Engineer: The target is ClpS, the Clp protease adaptor, from the Bacteroidota/Chlorobiota group.

Target sequence: MQQTEEITSPVDIDTTTSGFTLILFNDAHHEFDEVINQVMLATGYGYDKAESITLEAHNKGRAAVIAGELDKCLSVQSVLEEIALRTSIEVNA

Starting minibinder: QEISEKQFDTFFEIARLLLAAGEPENILSAAKSLKRISKSKGFKKLMKKKAGKYKDIYDRLMAVLQ

Folding the sequences together gives this model.
């Protein structure tokens, strides 16, 4: 949508997010279904999206869960960490 | 909703790093998030408890919104 606005930044994802991304790391201490369910609870995502994130974290060591404003990332992080999942919040440049 | 002590600390430690990095868009974004979380139950109590550690960061971010 907002591609090349001279008043605002032209890049879609970076201009529509507040510049923060919550990362989920690989975890050998939880069953896949446990992680999937917690991601669904934290984000409100459907099963397929939560599963994709969980598999990416497993396969790549890390996966983006959500990009947005810092307070939203913190809220989602809080729910994920209730079962001791490892996460971090990264600043998008 | 009620802010946990962990969420409170995490916000301010990230905000500390953002202020040190000095990128205006990130600082403005953190300030907007601060305005929203400052309305949460428990924020005032935690801020009073931890003013020595975080009041400077709070004041600097709120000034960005002025």

Analyst: All structures and effects on binding here are computed predictions, not measurements.

Engineer: The first step is I3->L, in a loop near the binder's N-terminus. Is binding weaker or stronger?

Analyst: Neither, as predicted. The pose shifts, but neither side chain makes lasting contact with the target. The starting sequence remains the working design.

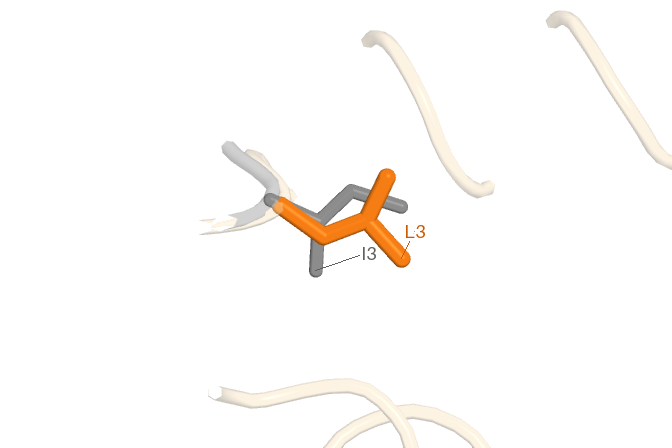
The binder's I3->L change, old side chain gray and new one orange; target residues, blue in close-ups, are too distant to appear. Here and below, any dashes link polar atoms that lie close in one sampled model; the discussion ignores those that don't recur across predictions.

Engineer: How should F11->W, in helix 1, rank against the working design?

Analyst: Far below it in predicted binding. F11 rests against the target's L70 and L74, whereas the tryptophan variant cannot be placed reliably. The larger ring probably does not fit against these leucines, so F11 stays.

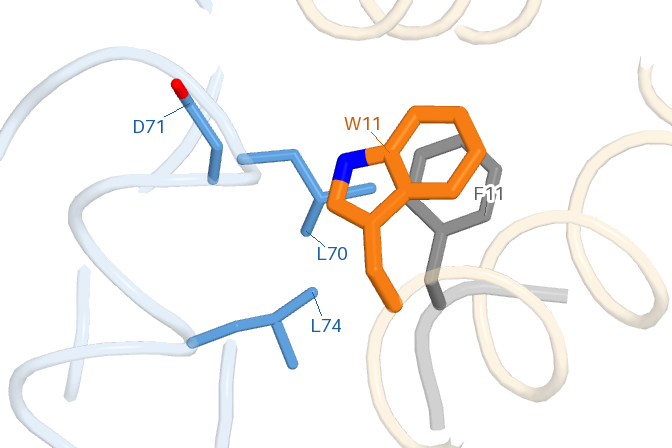
F11->W with target residues L70, D71 and L74.

Engineer: Is complex formation favoured or disfavoured by L18->M, further along helix 1?

Analyst: Disfavoured, in the prediction. Methionine meets the same target residues as leucine, F20 and V91, but the pose moves. Leucine's branched, less flexible shape may suit this hydrophobic patch better, and it stays.

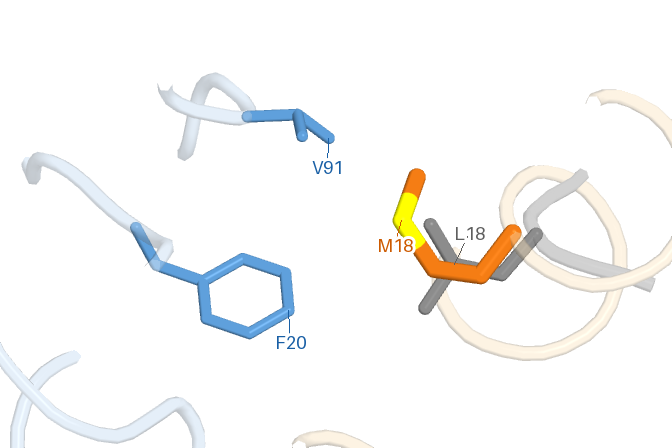
L18->M with target residues F20 and V91.

Engineer: Assess whether N26->Q + I37->F, both in helix 2, damages binding.

Analyst: It doesn't; predicted binding is stable. N26 only grazes the target's V91 and N92, while Q26 packs against V91 and hydrogen-bonds to the N92 backbone. F37 leans on target D71, which I37 hardly reaches. However, the pose shifts and the binder's S33 loses its hydrogen bond to the D71 backbone. Gains and losses may cancel, and neither change is kept.

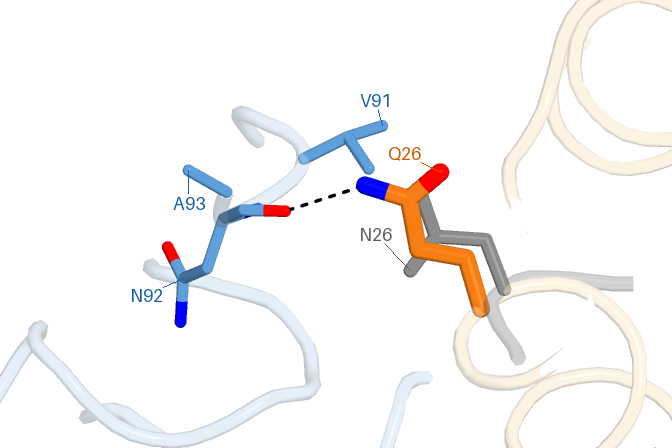
N26->Q with target residues V91, N92 and A93.

Engineer: Weaker or stronger: the binder with Q7->L + R36->K, in helices 1 and 2 respectively?

Analyst: Weaker, by prediction, so both are dropped. Position 7 trades contact with the target's S78 for L74. R36 forms salt bridges with target E69 and D71 and packs against D71, while lysine retains only the E69 bridge. Losing D71 is a plausible cause, but the effects of the two changes cannot be separated.

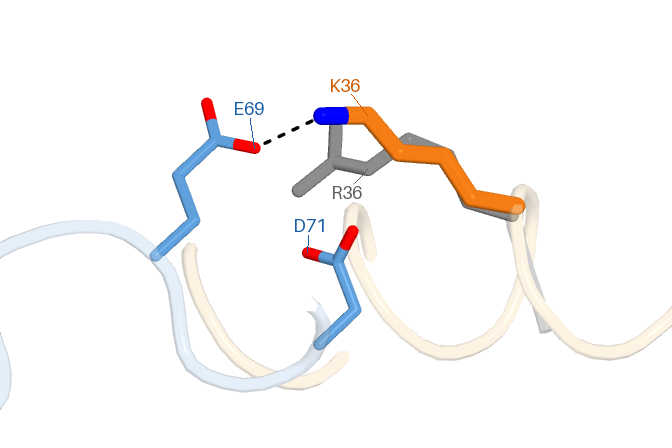
R36->K with target residues E69 and D71.

Engineer: Where does D56->E, in helix 3, rank against the working design?

Analyst: About level in modelled binding. The charge is preserved, and neither residue steadily engages the target, although the pose shifts. The working design keeps D56.

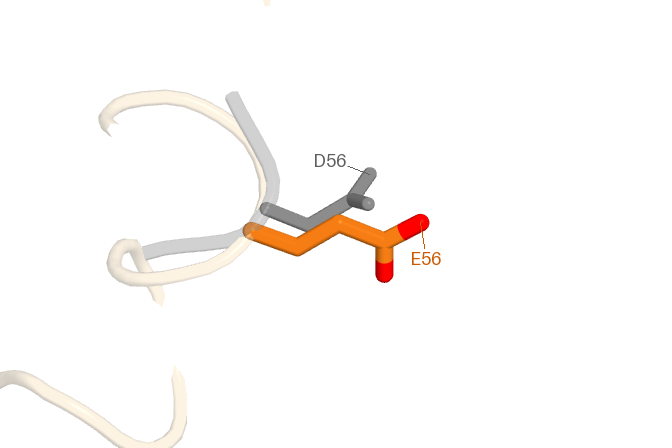
D56->E, with no target residue near enough to be drawn.

Engineer: Does R36->I, in helix 2, favour or disfavour the complex?

Analyst: It is predicted to disfavour it strongly. Isoleucine still lies against the target's D71, but the salt bridges to E69 and D71 vanish and the binder repositions. Packing alone seems a poor substitute for positive charge beside these acidic residues, so R36 stays.

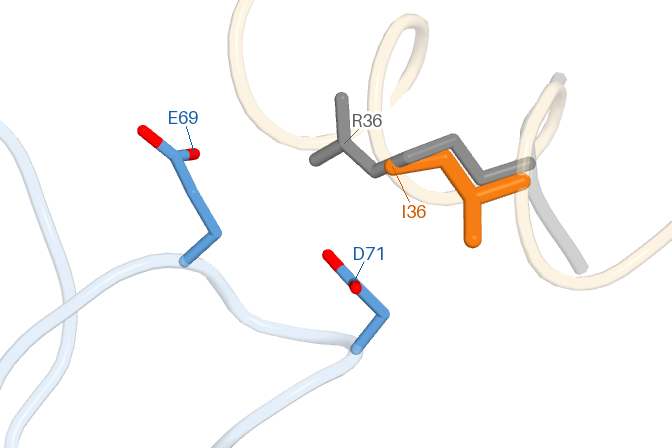
R36->I with target residues E69 and D71.

Engineer: Does I14->M, in helix 1, damage binding?

Analyst: It does; predicted binding suffers badly. I14 sits against the target's L70 and I89, and with methionine no dependable pose emerges. Both side chains are hydrophobic, which suggests that isoleucine's compact, branched shape matters here. The change is discarded.

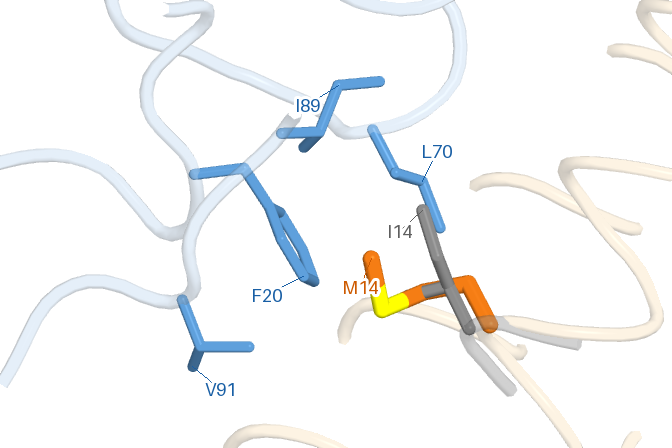
I14->M with target residues F20, L70, I89 and V91.

Engineer: Is the binder weaker or stronger with R36->A?

Analyst: Much weaker, by prediction, and its placement on the target becomes uncertain. Alanine has neither the reach nor the charge to pair with the target's E69 and D71. Together with the isoleucine result, this points to arginine's salt bridges as an anchor for helix 2. R36 is retained.

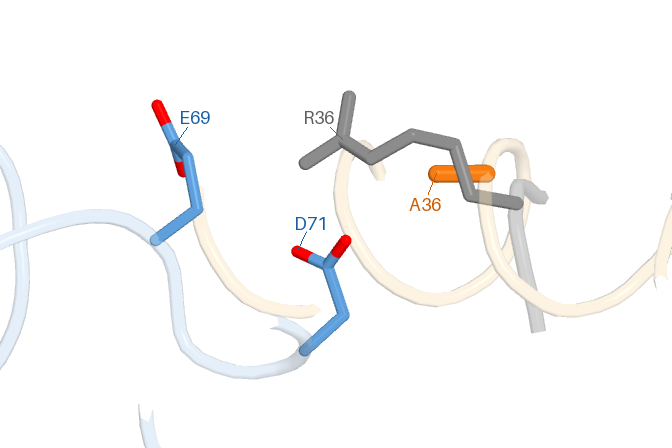
R36->A with target residues E69 and D71.

Engineer: How should N26->S, in helix 2, rank against the working design?

Analyst: Above it in predicted binding, so S26 joins the working design. Asparagine brushes the target's V91 and N92, and serine, in a shifted pose, just brushes F20 and V91. Such faint contacts don't explain the gain, though a smaller residue might let the rest of the interface settle differently.

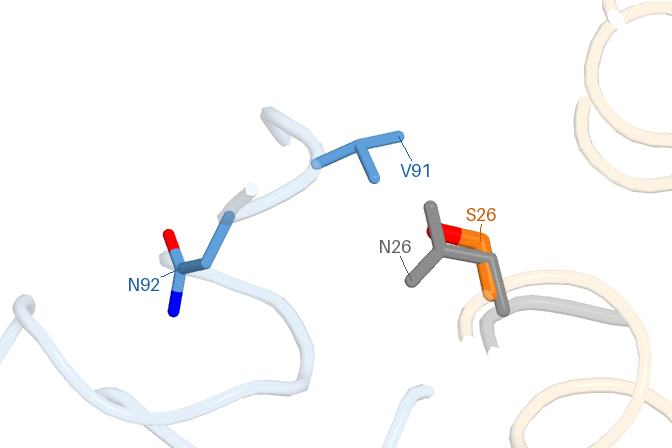
N26->S with target residues V91 and N92.

Engineer: Is complex formation favoured or disfavoured by S33->A, also in helix 2?

Analyst: Heavily disfavoured, as modelled. In the working design, S33 hydrogen-bonds to the backbone of target L70 and D71 and to the D71 side chain, and also packs against D71. Alanine keeps only the packing. Since it differs from serine just by lacking the hydroxyl, those hydrogen bonds are very likely what matters. S33 stays.

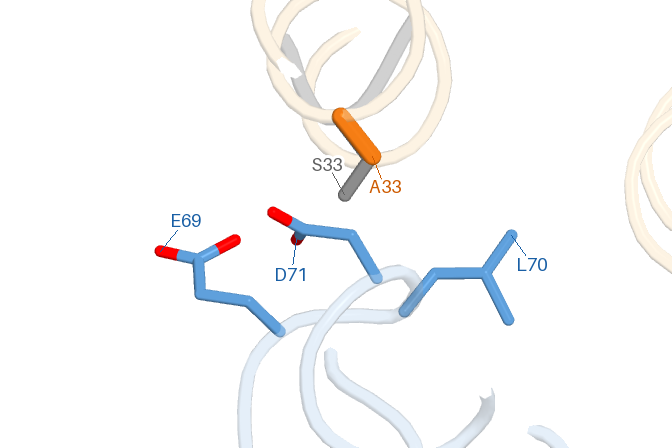
S33->A with target residues E69, L70 and D71.

Engineer: Assess whether T10->W + S33->L, in helices 1 and 2, harms binding.

Analyst: It does; computed binding falls sharply, and both are dropped. T10 normally touches the target's L74 and S33 bonds to L70 and D71, but this variant has no trustworthy pose. Losing the serine hydroxyl could be enough to explain that, so tryptophan's own effect remains unknown.

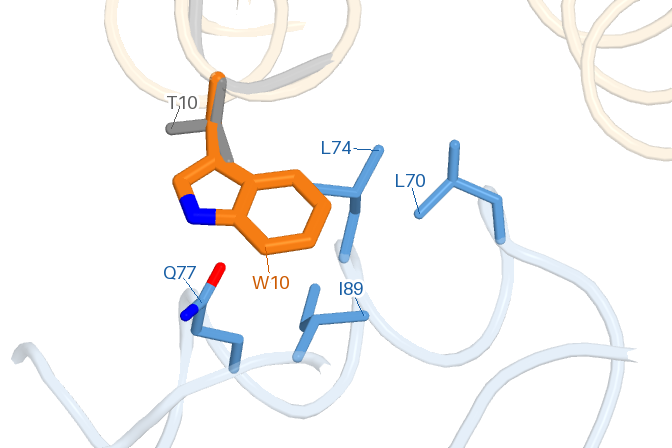
T10->W, with the variant laid onto the earlier design's pose, beside target residues L70, L74, Q77 and I89.

Engineer: Weaker or stronger with Q7->M, in helix 1?

Analyst: Neither; expected binding is about the same. Glutamine rests on the target's S78, and methionine extends that contact to L74 and S75. The broader contact brings no evident benefit, so Q7 stays, although its amide appears dispensable.

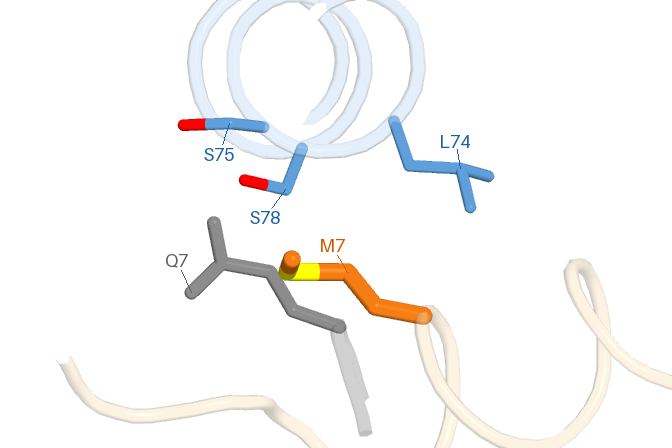
Q7->M with target residues L74, S75 and S78.

Engineer: And how does Q7->V rank against the working design?

Analyst: Far below it, in the prediction. The pose shifts, and valine only skims the target's L74 and S78, where glutamine packs against S78. Since methionine is tolerated, this position probably needs length, and valine's branching near the backbone may also suit the helix poorly. Q7 is kept.

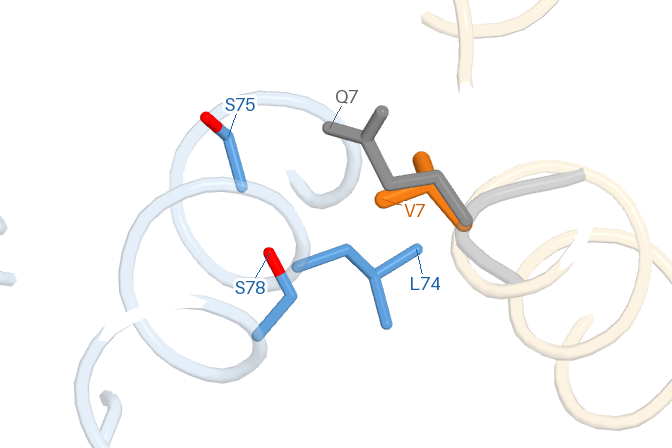
Q7->V, with the old binder laid onto the new pose, beside target residues L74, S75 and S78.

Engineer: Does T10->R + A21->E, both in helix 1, favour or disfavour complex formation?

Analyst: It is predicted to favour it, and both enter the working design. R10 keeps threonine's contact with target L74, adds packing and a hydrogen bond with Q77, and forms a salt bridge with E81. The binder's R36 also gains packing against target E69. Position 21 has no persistent target contact before or after. Arginine's long stem and charged tip seem well matched to this site, but neither change is tested alone, so the credit belongs to the pair.

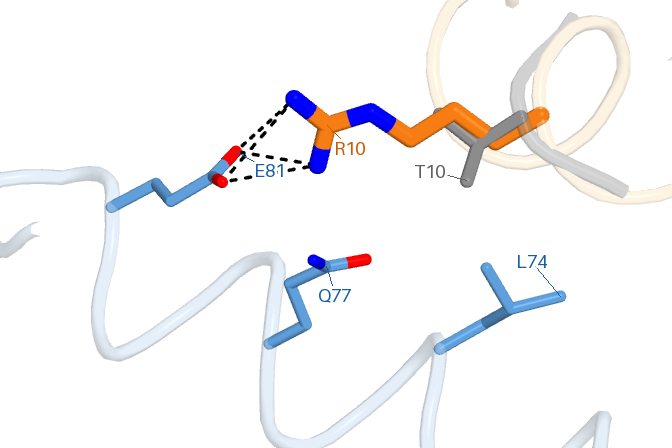
T10->R with target residues L74, Q77 and E81.

Engineer: Assess whether S33->D, in helix 2, damages binding.

Analyst: It does; predicted binding suffers greatly. Serine hydrogen-bonds to the target's L70 and D71, while the aspartate variant finds no convincing placement. Aspartate normally cannot donate a side-chain hydrogen bond, and its negative charge is probably repelled by target D71 and nearby E69. S33 remains.

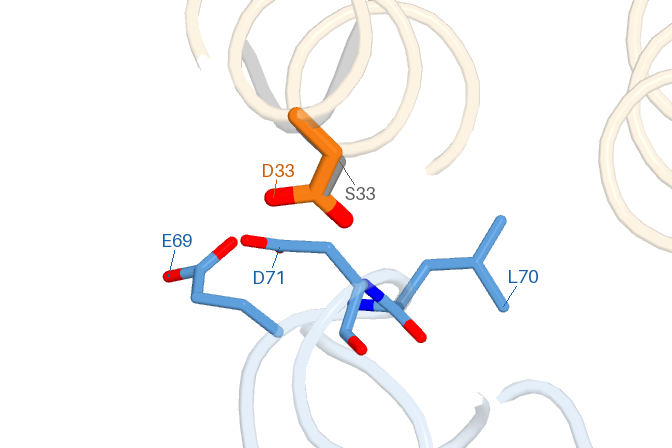
S33->D, with the variant laid onto the earlier design's pose, beside target residues E69, L70 and D71.

Engineer: Which design is best overall?

Analyst: The one carrying T10->R + A21->E + N26->S. Its predicted binding is far better than the starting design's, and its interface is modelled with confidence.

Final sequence: QEISEKQFDRFFEIARLLLAEGEPESILSAAKSLKRISKSKGFKKLMKKKAGKYKDIYDRLMAVLQ

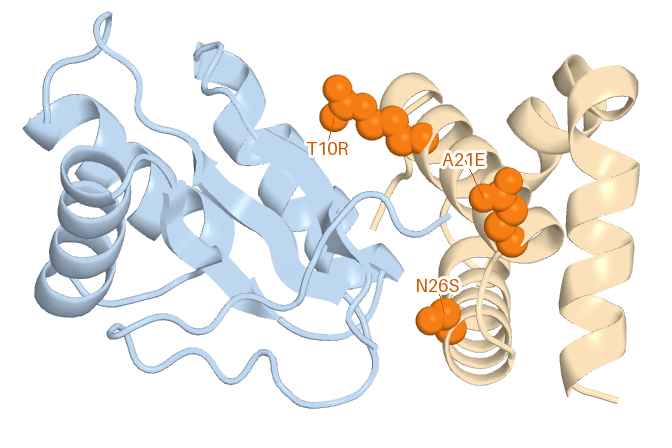
The whole final complex, target pale blue and binder pale orange, with side chains that differ from the start as orange spheres.

Engineer: What does this target want from a binder?

Analyst: The predictions favour closely fitted hydrophobic side chains along helix 1: F11 against the target's L70 and L74, I14 against L70, and L18 against F20 and V91. Beside them, the binder's K6 and R10 pair with target E81, and position 7 does best with a long side chain, glutamine or methionine, that reaches target S78.

On helix 2, they favour a small hydroxyl-bearing residue, S33, to bond with target L70 and D71, and an arginine, R36, to span E69 and D71. Serine is preferred at binder position 26, for unclear reasons. In the final complex, the binder's E25 also hydrogen-bonds to target S18 and its I37 rests on target D71, though neither is tested alone.

The predictions argue against tryptophan at binder position 11, methionine at 14 or 18, valine at 7, removing the charge at 36, and replacing the hydroxyl at 33, whether with a nonpolar or an acidic side chain. Extra contacts alone do not ensure better predicted binding, so new ones should leave the hydrophobic fit and the polar anchors intact.